# Designing a helical minibinder against IcaR

How does a binder cover an oily surface that has charges scattered along it? This site on the Staphylococcus transcriptional regulator IcaR is mostly helical, and its methionine, leucine and aromatic side chains lie among acidic and basic ones. The starting design, a 92-residue minibinder, lays two helices against it.

Target sequence: MTLGVKQQIIENAISLFSENGYEGTTLNQIASSVDIKKASLYYHYANKEEIYRSCVNTCINYFINFIEESHNHSVYSVQSLHKFLFDFIFNIDEKYIRLYLQLSYAPYQFKDEFLEQIKNIHLILDAKIAKYYNNIDFDVNKEEFTTIILMFLESWYLKCCFIHRYGVLEKFKPSFENELSSLFKAIHTVP

Starting binder: MKKKKKKKKKKKRKEREMKILEKYAERLAKRILAYGEKELKEIDDDDDDDDDDDEEKKEKKERKRERVLSVARFLFSLIKNSYEDVIEVFLQ

Structure prediction before any mutation:
């Protein structure tokens, strides 16, 4: 019961922060979104910074869980790598993608804290990509492979943040398929 | 009045999103340049000049160099395509 209100506050605040940023979101907006008074909000959180940190932590855990739950597939192949990359782009809730991309522009007081959390996601993602590398014969070393794949994902996350808002993400799925295929061809070596 | 306020809010959101796009793309472009510089340097440094089987080794080195440049060009094209896609969506 009481846990439900605290969780509702975080879920709605994530949507508000993802749309408006930290500075563009007010405590009144957050309280209104869960149909409580601002005073009641303070029963759960001391200030806007505490709410924002909880939202960011929830977002980071969402990405970690997504990456780790994809590990439940026992097959590491080109096809399952393709599916992992596709799902990481197209099957993540856009509010988390949007909030994640804003972390680089977070207010200065959060900068070091959020950079450490981003580093942790990158370490987990690197480890996941490395498992695919160990089971697929590409002609680049592991470090080069993971770097290239991460840059590819980052370019698509840049695009997804805006395309999701306008409801056209499905239009770009064929483009993703072509671009990823081209990338795999580029990192295959001919003897 | 209501229409004007909604139109102004929508314009501010597009401007904010465009700033995020520009800064993120700049960072990504710098990473792609760093990748290219690192890999090209490693190709040159990994070359043992004491080896005397030059023709086959030179061909492998040149193919690897061409691959690195092709990958970098491809990744830059993704940034360009992202700008074009976002602008197209904004104009609709």
């Amino acid at each position: 019961m009481t846990l439900g209100v605290k969780q509702q506050i975080i879920e709605n605040a994530i949507s508000l922060f993802s749309e408006n940023g930290y500075e563009g979101t007010t405590l009144n907006q957050i309280a209104s979104s869960v149909d409580i008074k601002k005073a009641s909000l303070y029963y759960h959180y001391a200030n806007k910074e505490e709410i924002y940190r909880s939202c960011v932590n929830t977002c980071i855990n969402y990405f970690i869980n997504f990456i780790e739950e994809s590990h439940n597939h026992s097959v590491y192949s080109v096809q399952s790598l393709h599916k992992f990359l596709f799902d990481f782009i197209f099957n993540i809730d856009e509010k988390y993608i949007r909030l994640y991309l804003q972390l680089s522009y977070a207010p200065y007081q959060f900068k070091d804290e959020f950079l450490e959390q981003i580093k942790n996601i990158h370490l987990i993602l690197d480890a996941k990509i490395a498992k695919y590398y160990n089971n697929i014969d590409f002609d680049v070393n592991k470090e080069e492979f993971t770097t290239i794949i991460l840059m590819f994902l980052e370019s698509w996350y840049l695009k997804c943040c805006f395309i999701h808002r306008y409801g056209v993400l499905e239009k770009f799925k064929p483009s993703f398929e072509n671009e990823l295929s081209s990338l795999f061809k580029a990192i295959h070596t001919v003897p | 009045m209501k229409k004007k306020k909604k139109k102004k809010k929508k314009k501010k959101r597009k401007e904010r999103e465009m700033k995020i796009l520009e800064k993120y793309a700049e960072r990504l472009a710098k990473r792609i340049l760093a990748y290219g510089e690192k890999e090209l340097k490693e190709i040159d440094d990994d070359d043992d000049d004491d080896d005397d089987d030059d023709e086959e080794k030179k061909e492998k080195k040149e193919r690897k160099r061409e691959r690195v440049l092709s990958v970098a060009r491809f990744l830059f094209s993704l940034i360009k395509n992202s700008y074009e896609d976002v602008i197209e969506v904004f104009l609709q």

All structures and binding effects here are computed from modelled interfaces, not measured. Each variant makes one change to the baseline, the best design so far.

## 1. Binder position 85

Q: Asp85, on the second helix, forms a salt bridge with target Lys159 and touches Phe172. What does asparagine in place of Asp85 do?

A: The variant ranks lower, so the baseline stands. Asparagine keeps Phe172 and hydrogen-bonds to Lys159, but a neutral amide is probably a weaker partner for lysine than a carboxylate.

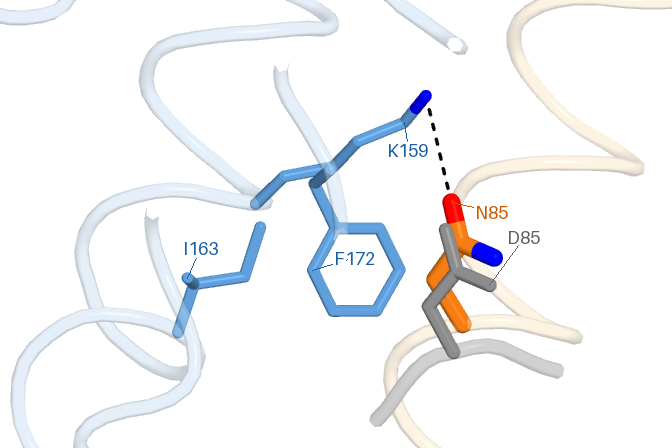
Asparagine (orange) in place of Asp85 (gray), with target Lys159, Ile163 and Phe172 (blue). The close-ups each come from a single predicted structure, whose polar contacts are dashed; the text follows the consensus of the predictions, so the two can differ.

## 2. Binder position 82

Q: One turn away, Ser82 hydrogen-bonds to the backbone of target Ser155 and rests against Lys159. What about asparagine in place of Ser82?

A: The predicted effect is large and positive, and this becomes the baseline. Asparagine keeps those contacts and adds hydrogen bonds to the Ser155 side chain and Lys159. Its longer amide, both donor and acceptor, seems to reach partners that serine cannot. Other contacts shift too: binder Val86 gains target Ile163, while binder Leu28 loses Met151.

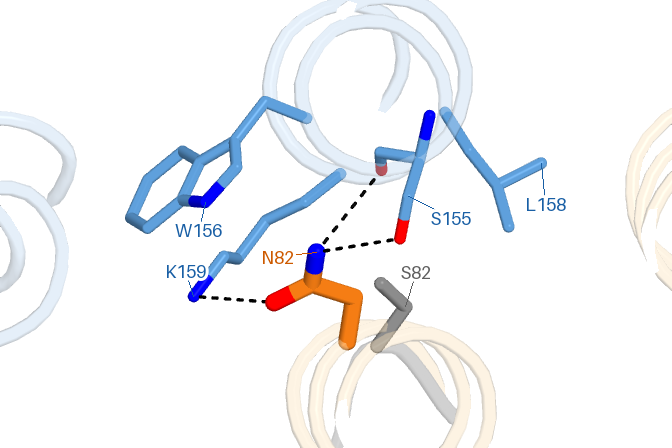
Asparagine in place of Ser82, with target Ser155, Trp156, Leu158 and Lys159.

## 3. Binder position 35

Q: On the first helix, Tyr35 lies against target Glu144, Ile148 and Met151, hydrogen-bonding to the glutamate. How does phenylalanine in place of Tyr35 fare?

A: It is less likely to bind, by the model, and tyrosine stays. The ring still meets the same residues, which points to the missing hydroxyl and its bond to Glu144 as the cost.

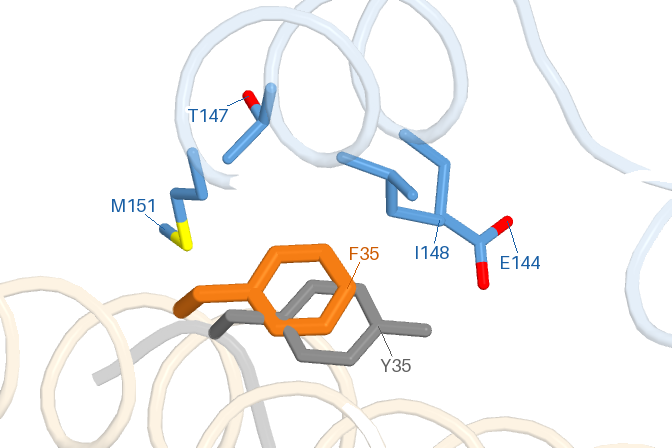
Phenylalanine in place of Tyr35, with target Glu144, Thr147, Ile148 and Met151.

## 4. Binder position 16

Q: Early in the first helix, Arg16 hydrogen-bonds to the backbone of target Glu19 and touches Asn20. What follows from glutamine in place of Arg16?

A: The ranking barely moves, and arginine is kept. Glutamine finds no consistent partner, so these peripheral contacts apparently contribute little.

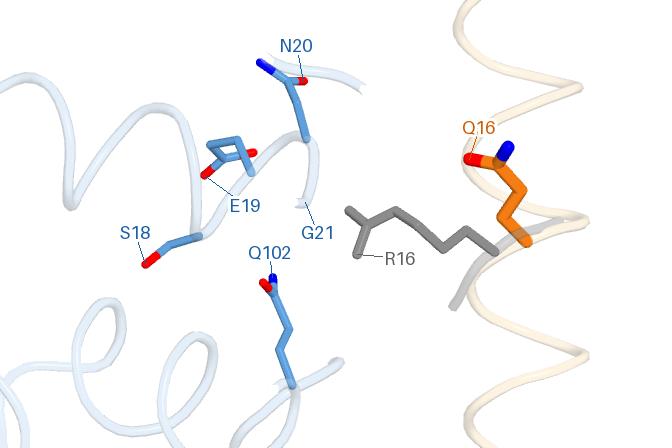
Glutamine in place of Arg16, with target Glu19, Asn20 and Gln102.

## 5. Binder position 21

Q: Leu21, on the first helix, sits against target Leu158 and Phe162. What happens with valine in place of Leu21?

A: The predicted effect is neutral, leaving the baseline unchanged. Valine reaches both residues, suggesting that a shorter aliphatic side chain can serve this oily patch.

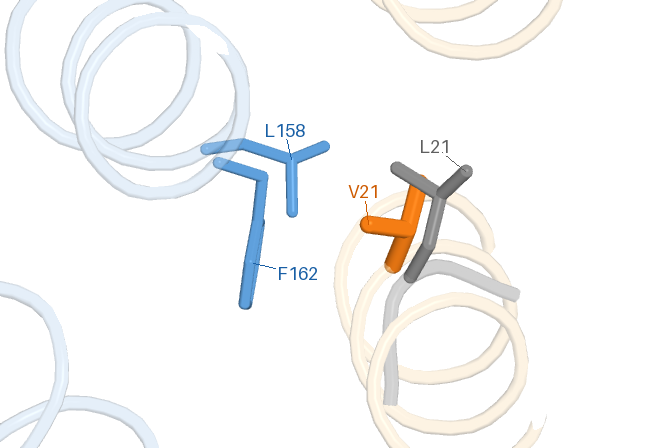
Valine in place of Leu21, with target Leu158 and Phe162.

## 6. Binder position 75

Q: Leu75, in the middle of the second helix, contacts target Met151. What does tyrosine in place of Leu75 do?

A: It ranks far lower and is dropped. The model cannot place this binder reliably, so there are no new contacts to interpret. A bulky ring with a polar tip may simply not fit here.

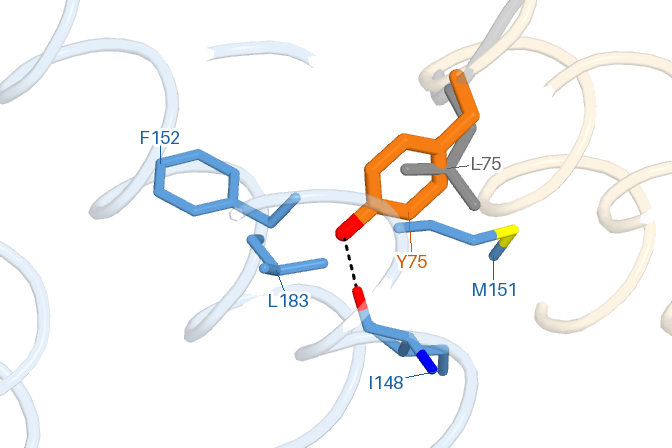
Tyrosine in place of Leu75, with target Ile148, Met151, Phe152 and Leu183.

## 7. Binder position 24

Q: Tyr24, on the first helix, touches target Leu101 and Leu158. How does leucine in place of Tyr24 compare?

A: This variant ranks higher and becomes the baseline, with Asn82 retained. Leucine trades the old partners for Phe162, and binder Leu28 regains target Met151. The smaller, wholly nonpolar side chain may let the helix settle more comfortably.

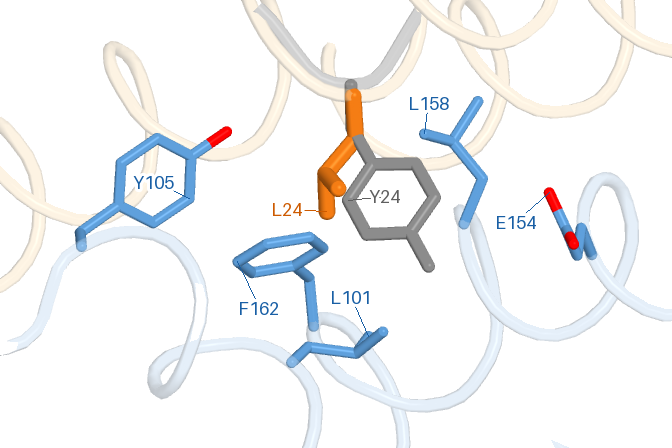
Leucine in place of Tyr24, with target Leu101, Leu158 and Phe162.

## 8. Binder position 89

Q: Near the end of the second helix, Val89 meets target Ile163 and Tyr166. What comes of tyrosine in place of Val89?

A: By the model it is about as likely to bind, and valine stays. Tyrosine keeps Tyr166, reaches Val168 and hydrogen-bonds to Lys171. However, it leaves Ile163, and binder Phe90 loses Tyr166, so gains and losses may cancel.

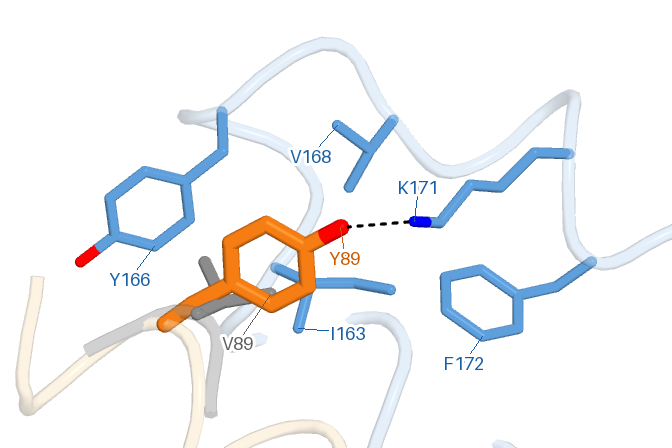
Tyrosine in place of Val89, with target Ile163, Tyr166, Val168 and Lys171.

## 9. Binder position 67

Q: Arg67, on the second helix, forms salt bridges with target Asp139 and Glu144, hydrogen-bonds to the Asp139 backbone and touches Val140. What about tyrosine in place of Arg67?

A: The predicted effect is negative, so the change is set aside. The ring lies against Val190 and Pro191 instead, which seems a poor exchange for pairing with the acidic patch.

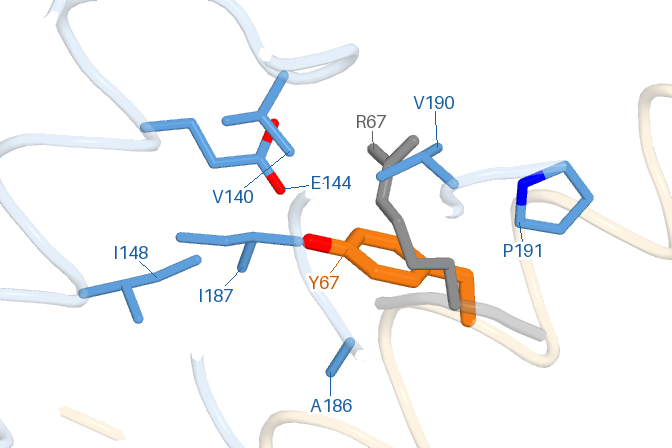
Tyrosine in place of Arg67, with target Val140, Glu144, Val190 and Pro191.

## 10. Binder position 86

Q: Val86, on the second helix, nestles against target Lys159, Phe162 and Ile163. What does aspartate in place of Val86 do?

A: The variant is much less likely to bind, by the model, and is not kept. Aspartate touches only Phe172, and contacts along the first helix rearrange. Despite the nearby lysine, this largely nonpolar niche probably cannot repay the cost of stripping water from a carboxylate.

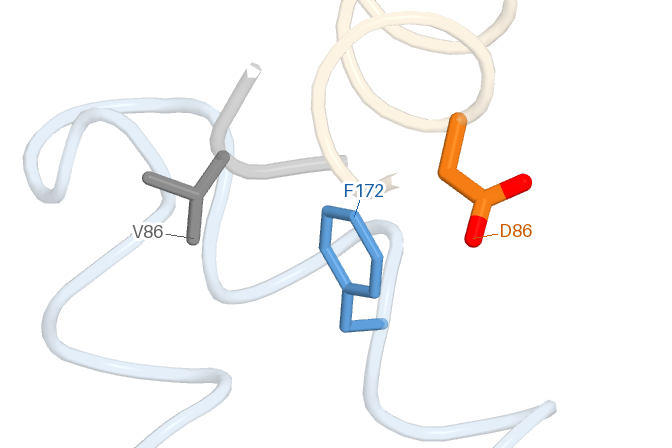
Aspartate in place of Val86, with target Phe172 and the old binder laid onto the new pose.

## 11. Binder position 67

Q: Arg67 pairs with target Asp139 and Glu144. How does asparagine in place of Arg67 fare?

A: It ranks lower, and arginine remains. Asparagine only grazes Asp139. Both it and tyrosine forfeit the salt bridges, suggesting that this position needs positive charge and reach.

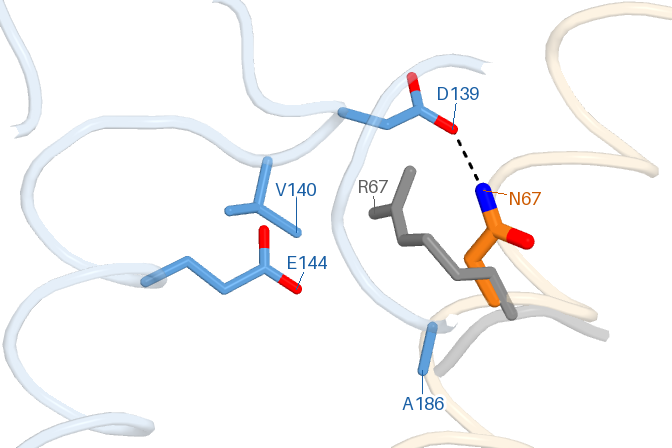
Asparagine in place of Arg67, with target Asp139, Val140 and Glu144.

## 12. Binder position 85

Q: Asp85 pairs with target Lys159 beside Phe172. What happens with tyrosine in place of Asp85?

A: The predicted effect is strongly negative, and the baseline holds. Tyrosine keeps Phe172 but loses Lys159 altogether, while binder Val86 and Val89 both lose Ile163. As with asparagine, the missing charge probably hurts, and here bulk may also disturb the neighbours.

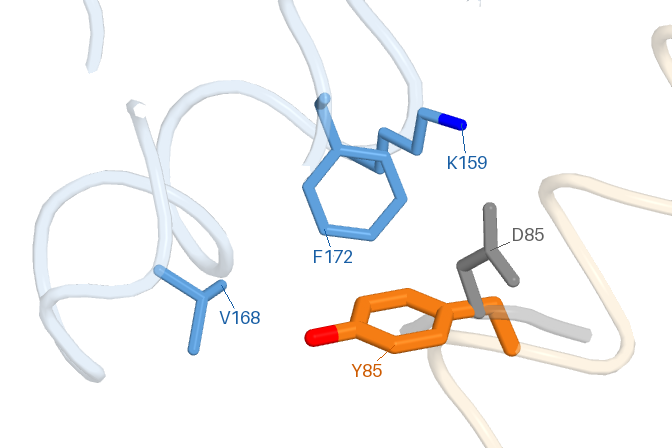
Tyrosine in place of Asp85, with target Lys159, Val168 and Phe172.

## 13. Binder position 28

Q: Leu28, on the first helix, spans target Met151, Glu154 and Ser155. What does valine in place of Leu28 do?

A: The model finds it less likely to bind, so leucine stays. Valine retains only Glu154. Binder Ile79 picks up target Ser155, but that apparently does not make up for leucine's longer reach.

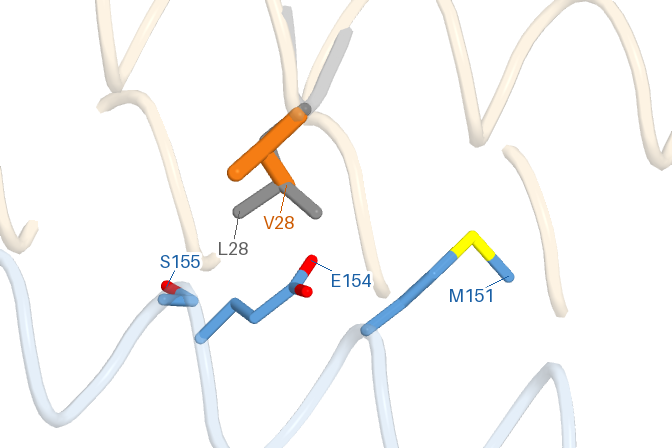
Valine in place of Leu28, with target Met151, Glu154 and Ser155.

## 14. Binder position 23

Q: Lys23, on the first helix, leans on target Tyr105. What follows from phenylalanine in place of Lys23?

A: It ranks about level, and lysine is retained. The ring touches Ser104 as well as Tyr105, and binder Arg16 and Arg27 gain hydrogen bonds to target Gln102 and Ser104, respectively. The contacts do not explain why this brings no benefit.

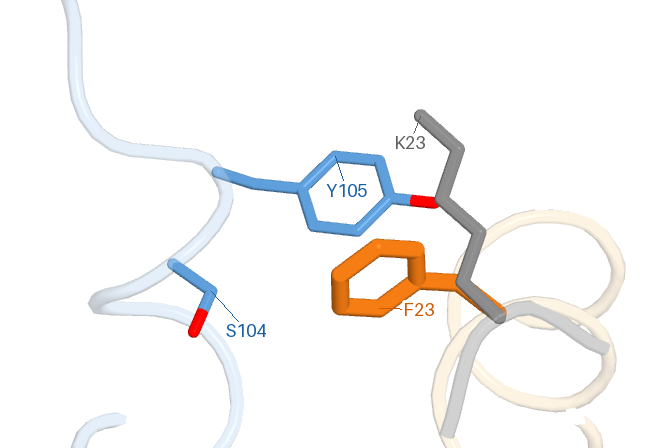
Phenylalanine in place of Lys23, with target Ser104 and Tyr105.

## 15. Binder position 86

Q: Val86 contacts target Lys159, Phe162 and Ile163. How does phenylalanine in place of Val86 compare?

A: It ranks far lower and is discarded. The ring keeps only Phe162, and binder Ile20, Ile32 and Leu78 each lose a contact. Taken with the aspartate result, this suggests a niche for something both small and nonpolar.

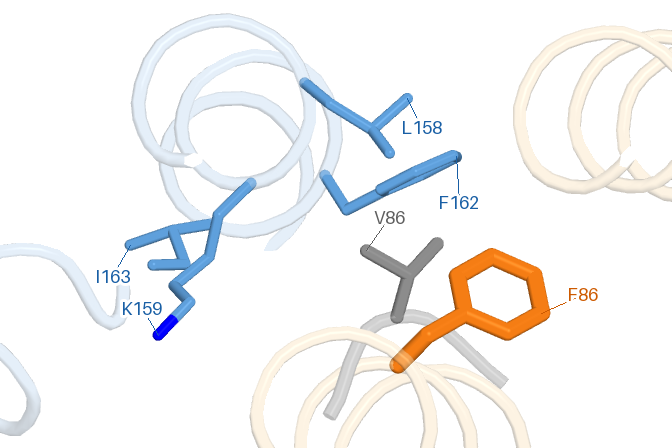
Phenylalanine in place of Val86, with target Leu158, Lys159, Phe162 and Ile163.

## What this target wants

The best design carries asparagine in place of Ser82 and leucine in place of Tyr24. It ranks far higher than the start, and its interface is predicted with confidence.

Final binder: MKKKKKKKKKKKRKEREMKILEKLAERLAKRILAYGEKELKEIDDDDDDDDDDDEEKKEKKERKRERVLSVARFLFSLIKNNYEDVIEVFLQ

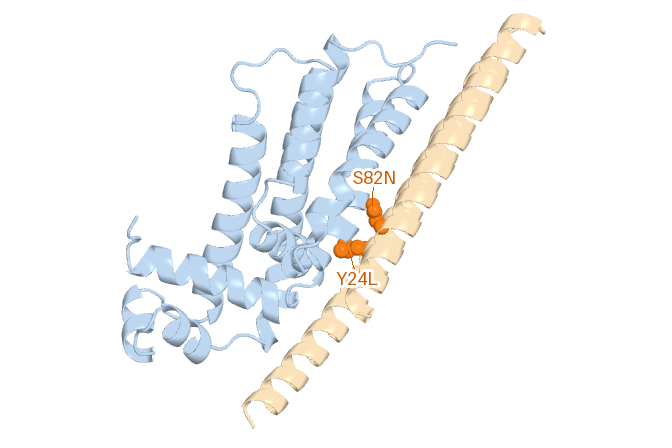
The final complex, with the target pale blue, the binder pale orange and side chains that differ from the start as orange spheres.

The predictions favor aliphatic side chains of the right size along the target's oily strip. That means leucine at binder position 24 against target Phe162, leucines at 28 and 75 against Met151, and compact valine at 86 beside Phe162 and Ile163.

They also favor well-matched polar partners. Binder Asn82 hydrogen-bonds to target Ser155 and Lys159, and binder Asp85 supplies a negative charge for that same lysine. At the acidic patch, binder Arg67 pairs with target Asp139 and Glu144, while the hydroxyl of binder Tyr35 bonds to Glu144.

Binder positions 16, 21, 23 and 89 each tolerate the one change tried, without predicted gain. The predictions argue against aromatic rings at 75, 85 and 86, an acid at 86, a shorter side chain at 28, and removing the hydroxyl at 35 or the charges at 67 and 85.